User: The target is the nucleotide exchange factor GrpE from Streptomyces.

Target sequence: MLTALLPVLDAVDRACEHEPITPGLKDITSTLETQLATLGMREVGEEGEKFDPTRHEAVTHHLDTTARHLTCTKVLRSGYRLGDRLLRPAYVEVTGPPPADGQPGPERTTGGRQPG

Starting nanobody: QVQLVESGGGLVQAGGSLRLACIASGRTFIIKTMAWFRQAPGKEREFVAAIRLSGGGTYYGESVKGRFTISRDNAKNTVYLQMNRLKPEDTAVYFCAALIRRTSPVVEPHRYFFWGQGTQVTVSS

In silico complex, binder last:
């Protein structure tokens, strides 16, 4: 049910991004935030946040060889969660070190996948 | 809705320090970011500093970086601006403002939904 409303929230975000905040837009947006927050719905995705693949979907990767981890440098589309349940991830641009995919896959120290 | 009230403004000599506070009340749980802007006579409103309330990330305008520090208290209803090494060009009315969407750029004043009435800061030479 609430997942069907996410495009409406996306339209509100686009309006807030591209138009002045009129009294009408302000009232609609703050009322929606109040009601959704009361139901336990929370926005996911924030500039400067450490990238978390369980909550974010990286669309673009900007290389920064001096960084120690991936950071969300732009939120292209907000994600949402309801309590602990992710309704959809945030779409983000990330900045950080290159992935290790230019090297042979390392063996994992967990009980995960192993070569051979 | 949300009300923002600034305090701590006043007159101070150049080189001095001042600490502003912004107290939020009402439905404060919708606030994602709190920020300070300032406006000197005859000038456009200028971004000063912002703090993300959920992650604590901070942002500063170039003219104040290294001299001003934005912080919040544990209740998350009050945000402070510590202003050190003040200069006459810091003279302005300082406004507290709040964003309710995380995706909005913090530096753009027209994206802020709620504003305080401002507090005057005057730095004498």
């Amino acid at each position: 049910m609430l997942t069907a409303l996410l495009p409406v929230l996306d339209a509100v975000d686009r309006a807030c991004e591209h138009e002045p905040i009129t009294p009408g837009l302000k009232d609609i947006t703050s009322t929606l935030e109040t009601q959704l927050a009361t139901l336990g719905m929370r926005e996911v995705g924030e500039e400067g946040e450490k990238f978390d693949p369980t909550r974010h979907e990286a669309v673009t990767h900007h290389l920064d060889t001096t960084a120690r981890h991936l950071t969300c440098t732009k939120v292209l589309r907000s994600g949402y969660r309801l309590g602990d349940r992710l309704l959809r991830p945030a779409y983000v641009e990330v900045t950080g070190p290159p992935p290790a995919d230019g090297q042979p896959g390392p063996e994992r120290t967990t009980g995960g996948r192993q070569p051979g | 809705q949300v009300q923002l009230v600034e305090s701590g403004g006043g007159l101070v000599q150049a080189g001095g320090s001042l600490r502003l506070a912004c107290i939020a009340s009402g439905r404060t749980f919708i606030i994602k970011t709190m920020a300070w802007f300032r406006q000197a006579p005859g000038k456009e409103r200028e971004f000063v500093a912002a703090i993300r309330l959920s992650g604590g990330g901070t942002y500063y305008g170039e003219s104040v970086k290294g001299r001003f520090t934005i912080s919040r208290d544990n209740a998350k209803n009050t945000v402070y601006l510590q202003m050190n090494r003040l200069k006459p060009e810091d003279t302005a009315v300082y406004f507290c403002a709040a964003l309710i969407r995380r995706t909005s750029p913090v530096v753009e004043p027209h994206r802020y939904f709620f504003w305080g009435q401002g507090t005057q800061v005057t730095v004498s030479s």

All structures and binding outcomes here are predicted, not measured. How does the binder mutation S54G fare?

Model: It ranks about level with the start, which remains the working design. Position 54 in CDR2 only grazes target E46 as either serine or glycine, so the hydroxyl appears to add little.

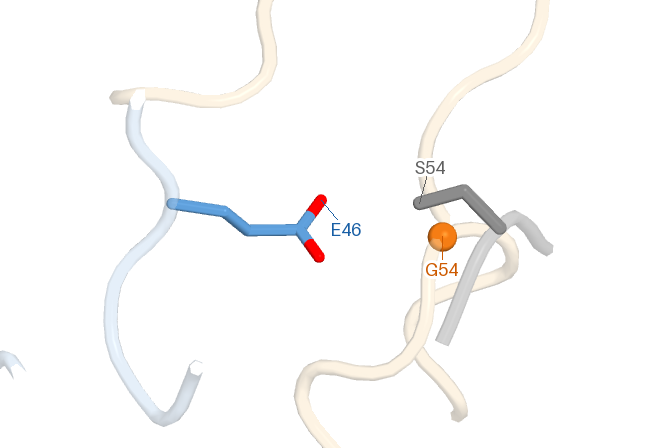
S54G beside target E46, with the old side chain in gray, the new residue in orange and the target in blue. Throughout, dashed lines are the polar contacts of just the one model drawn; the discussion ignores those that don't recur across predictions.

User: What about F29H/F113N?

Model: This variant scores far below the working design. Binder F29 in CDR1 rests against the target's helical T34 and A37, while F113 in CDR3 covers target C16, I21, K26 and T29. The variant cannot be placed reliably. Swapping two hydrophobic rings for smaller polar groups plausibly costs packing, but their effects cannot be separated.

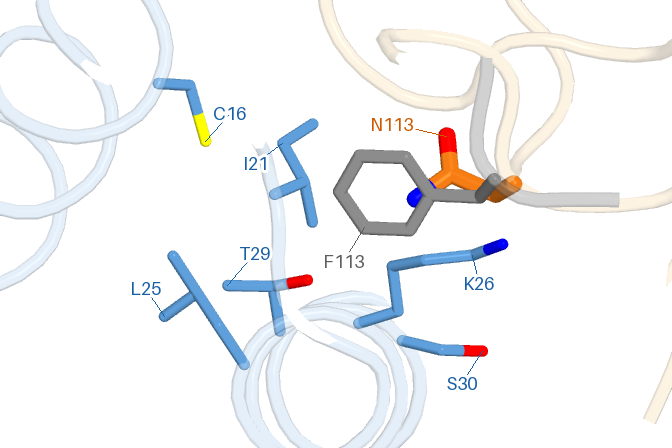
F113N with target C16, I21, K26 and T29.

User: And K32S/I100V?

Model: The ranking hardly moves, and neither mutation is kept. Serine removes the salt bridge from CDR1 to target E33. In CDR3, I100 lies against target T29, S30 and E33, whereas the shorter valine reaches only E33. The lost contacts seem dispensable here.

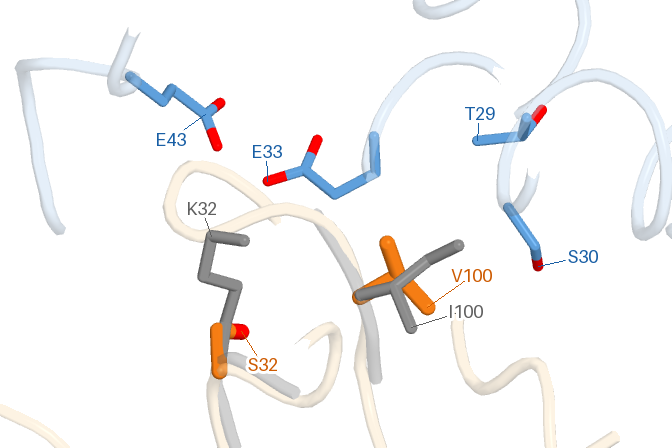
K32S/I100V near target T29, S30, E33 and E43.

User: What happens with I30F/I100F?

Model: It ranks far lower. Both isoleucines sit against one target helix, I30 at S30, E33 and T34, and I100 at T29, S30 and E33. Bulky rings may not fit there, though the variant yields no dependable binding geometry to confirm this.

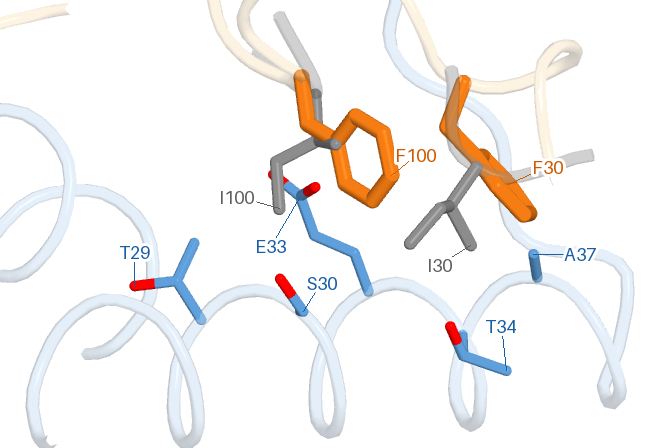
I30F/I100F with target T29, S30, E33, T34 and A37.

User: How does I30N/R102T compare?

Model: It scores below the working design. Asparagine puts a polar amide where I30 offers a hydrophobic surface to the helix. Threonine shortens CDR3's R102, which hydrogen-bonds with target E43 and leans against E43 and E46. The new arrangement is too uncertain to show which change matters.

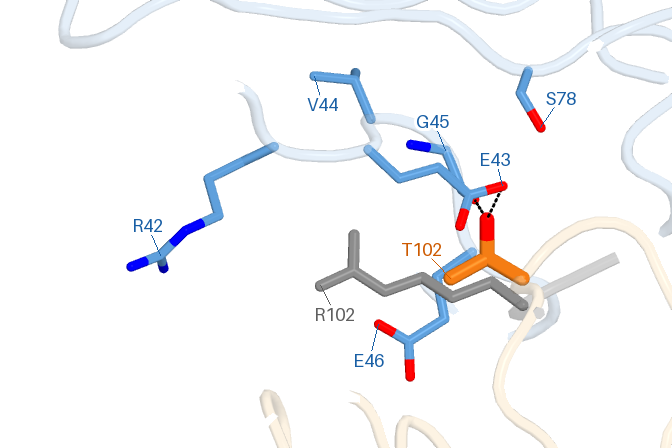
R102T near target E43, G45 and E46.

User: What does S54H do?

Model: It leaves the rank about the same and is not adopted. Histidine, like serine, merely brushes target E46, so the larger side chain finds no new partner.

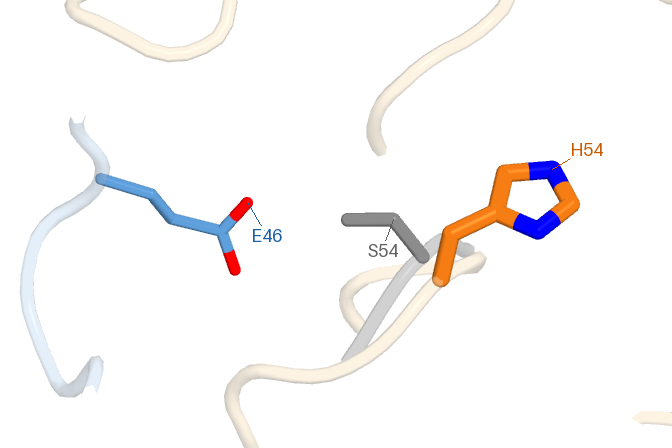
S54H beside target E46.

User: And R52M/S54K?

Model: This pair roughly ties with the working design, which stays as it is. Methionine in CDR2 keeps R52's contact with target E46 but cannot form its salt bridge, and K54 lands near the like-charged target R55. Other contacts come and go, and gains such as binder R101 reaching target C16 may offset those costs.

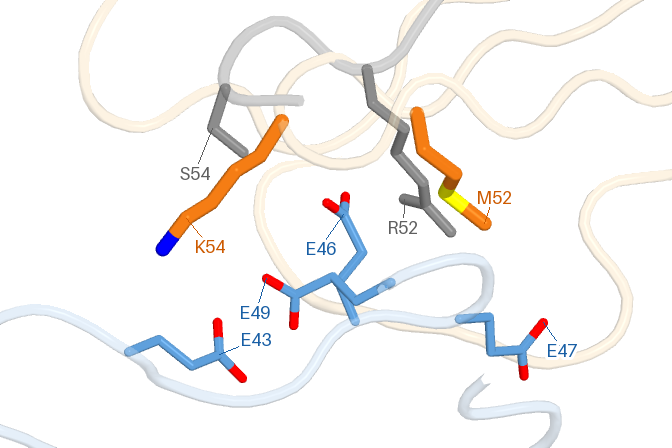
R52M/S54K with target E43, E46, E47 and E49.

User: What about S54G/R102G?

Model: It ranks higher and becomes the working design. G102 keeps the backbone hydrogen bond to target E43 while giving up arginine's other contacts with E43 and E46. In CDR2, the backbones of G54 and G56 now bond to target E46, and R52 engages target E47. Since S54G alone is neutral, R102G appears decisive, at least alongside G54. Removing the arginine may free E46 to meet CDR2.

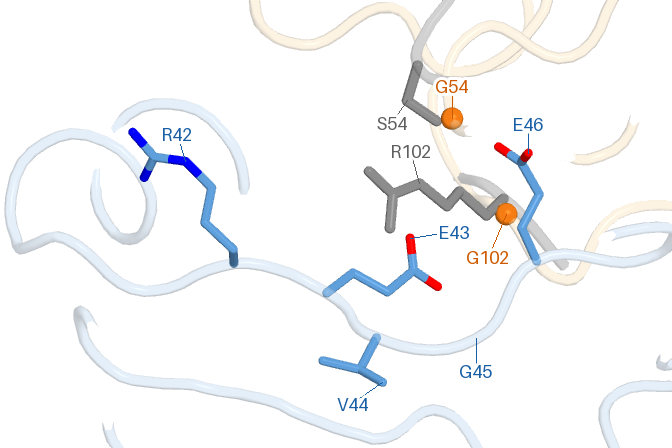
S54G/R102G near target E43, G45 and E46.

User: How does I100L/H110R do on that background?

Model: It scores about even, so neither is carried forward. Leucine retains target S30 but loses T29. Further along CDR3, H110 skims target I21, and arginine only skims E17, E19 and I21, forming no salt bridge despite the nearby acids.

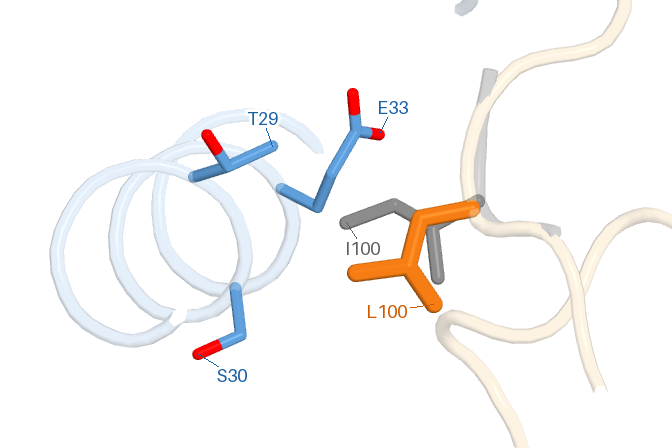
I100L with target T29, S30 and E33.

User: And G102R/R111K?

Model: That variant ranks lower. The restored R102 forms a salt bridge with target E46. In CDR3, K111 preserves R111's hydrogen bonds to the backbones of target C16 and E17 but loses its packing against C16. Either mutation could be responsible, and an added salt bridge evidently guarantees no gain.

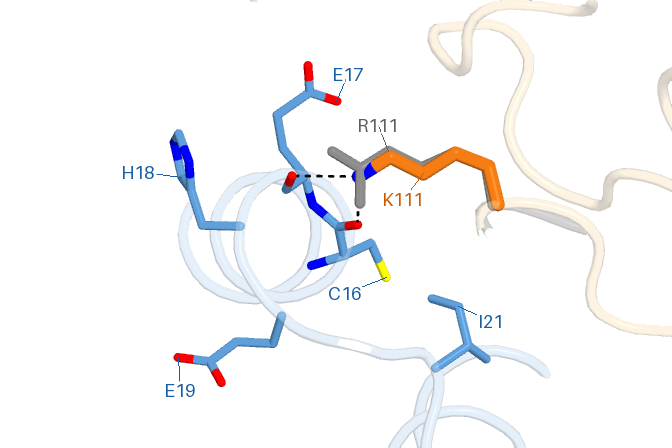
R111K beside target C16, E17, H18 and E19.

User: What comes of R111L/F113H?

Model: It falls below the working design. Leucine still touches target E17, but its side chain cannot donate hydrogen bonds to the C16 and E17 backbones. H113 keeps target I21, K26 and T29 while losing C16 and the backbone bond to K26. Losing a donor near the helix end, where carbonyls are often exposed, is a plausible cause, though not an isolated one.

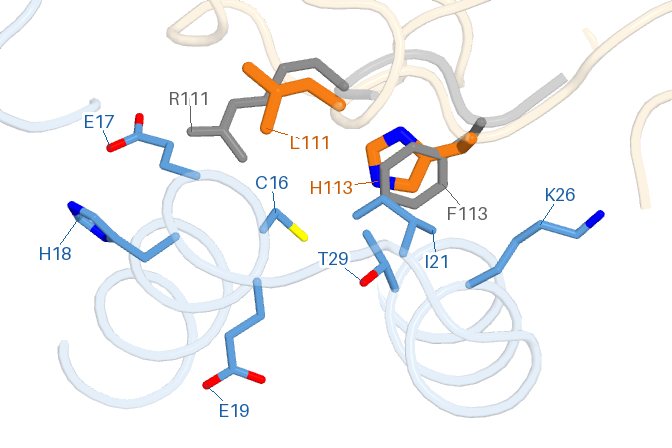
R111L/F113H with target C16, E17, I21, K26 and T29.

User: What about Y59R/R101S?

Model: It scores far lower, with no trustworthy placement on the target. Y59 in CDR2 hydrogen-bonds to the backbone of target E47. R101 in CDR3 forms salt bridges with target D13, E33 and E43 and a hydrogen bond with Y80. Serine has neither the reach nor the charge for that acidic cluster, which may explain the drop, although Y59R could contribute.

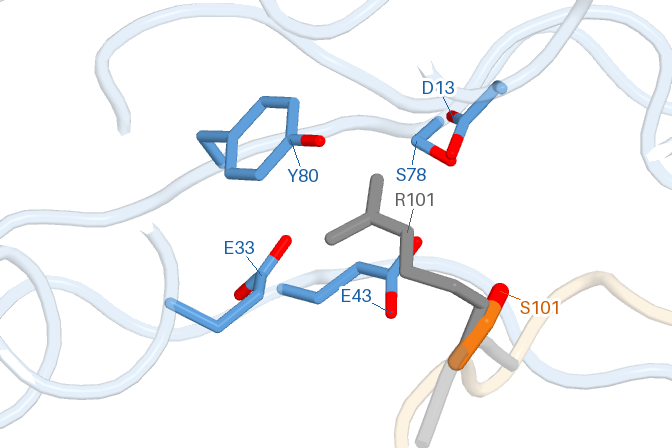
R101S among target D13, E33, E43 and Y80.

User: How does G56D/S104Y fare?

Model: Its rank is essentially unchanged, and the working design stands. S104 in CDR3 has no lasting partner, whereas tyrosine hydrogen-bonds to target D13 and lies against D13 and C16. Meanwhile, binder positions 54 to 56 lose their backbone bonds to target E46, perhaps because aspartate repels the glutamate. Gains and losses may cancel.

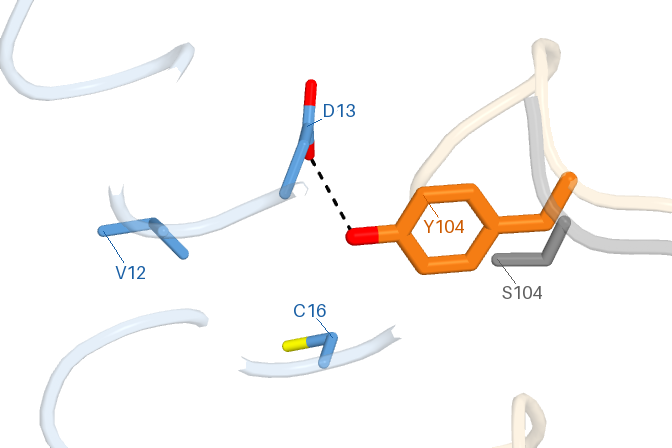
S104Y near target V12, D13 and C16.

User: And H110N?

Model: It scores on a par with the working design and is left out. Both residues make only glancing contact with target I21, suggesting a peripheral position.

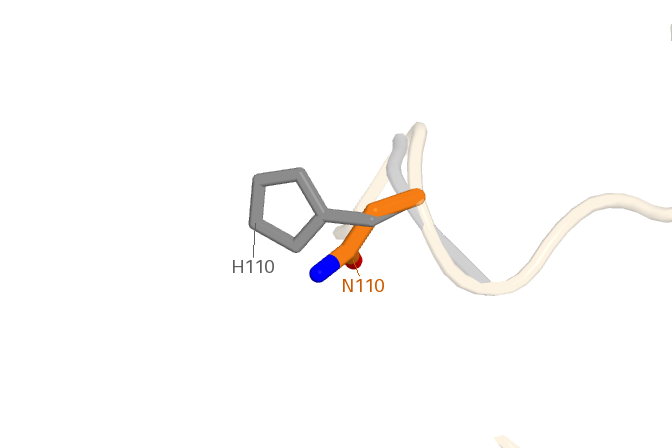
H110N, with no target residue close enough to draw.

User: What does T103N/F113H give?

Model: It scores above the working design and replaces it. In CDR3, N103 keeps threonine's contact with target V75 and adds a hydrogen bond to S78 and a backbone bond to E17. H113 touches target I21 and K26, less than phenylalanine covers. Binder R111 extends to target H18 and E19, while G102 loses its bond to target E43. The new polar contacts may drive the gain, but neither mutation is tested alone.

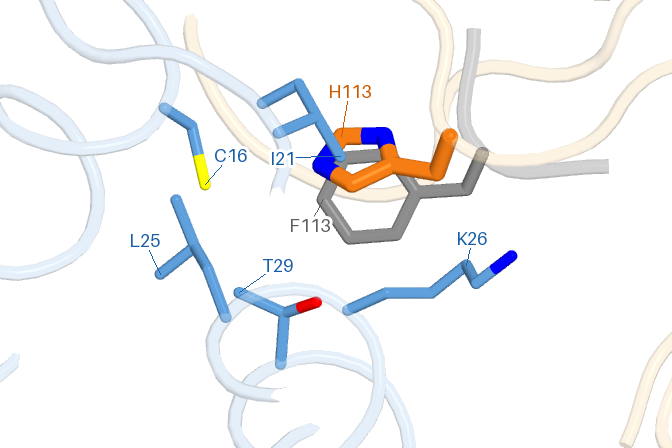
F113H with target C16, I21, K26 and T29.

User: How about R101K?

Model: It ranks far higher and is carried forward. In the preceding design, R101 forms salt bridges with target D13 and E33 and a hydrogen bond with Y80. Lysine keeps these, adds a bridge to E43 and gains packing against V12 and C16. Binder K32 also comes against target E43. Lysine's compact charged tip probably fits this acidic pocket better than arginine's broad, flat group.

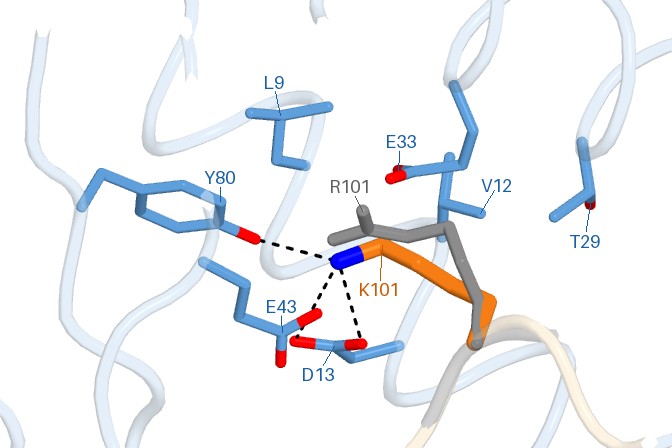
R101K among target V12, D13, E33, E43 and Y80.

User: Which design comes out best, and what does this target want from a binder?

Model: The best carries S54G/R101K/R102G/T103N/F113H. It scores far above the start, with a confidently predicted interface.

Final sequence: QVQLVESGGGLVQAGGSLRLACIASGRTFIIKTMAWFRQAPGKEREFVAAIRLGGGGTYYGESVKGRFTISRDNAKNTVYLQMNRLKPEDTAVYFCAALIKGNSPVVEPHRYHFWGQGTQVTVSS

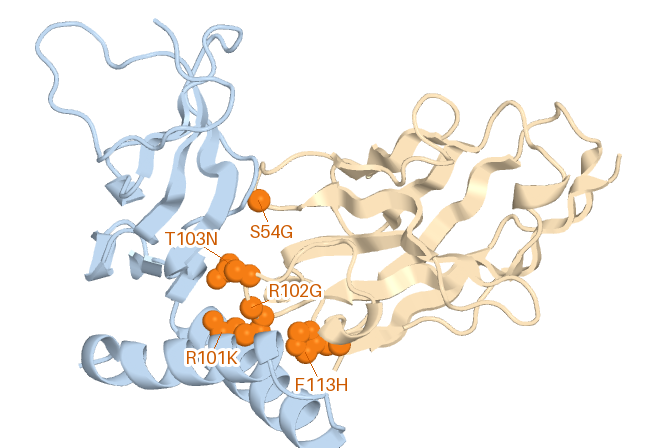
The final complex, with the target pale blue, the binder pale orange and side chains that differ from the start as orange spheres.

Above all, the predictions favor a positive charge at binder position 101, preferably lysine, between target D13, E33 and E43. They also favor glycine at 102 together with glycines at 54 to 56, whose backbones meet target E46. R111 supplies hydrogen bonds to the target backbone around C16 and E17. The polar N103, reaching target S78, does well paired with a histidine ring at 113 against target I21 and K26.

Along the target helix from T29 to A37, the favored design keeps hydrophobic F29, I30 and I100, with valine or leucine tolerated at 100. Position 110 appears permissive. Judging from paired mutations, the changes to avoid are rings at both 30 and 100, polar replacements at 29 or 30, and removal of the long, charged side chains at 101 and 111.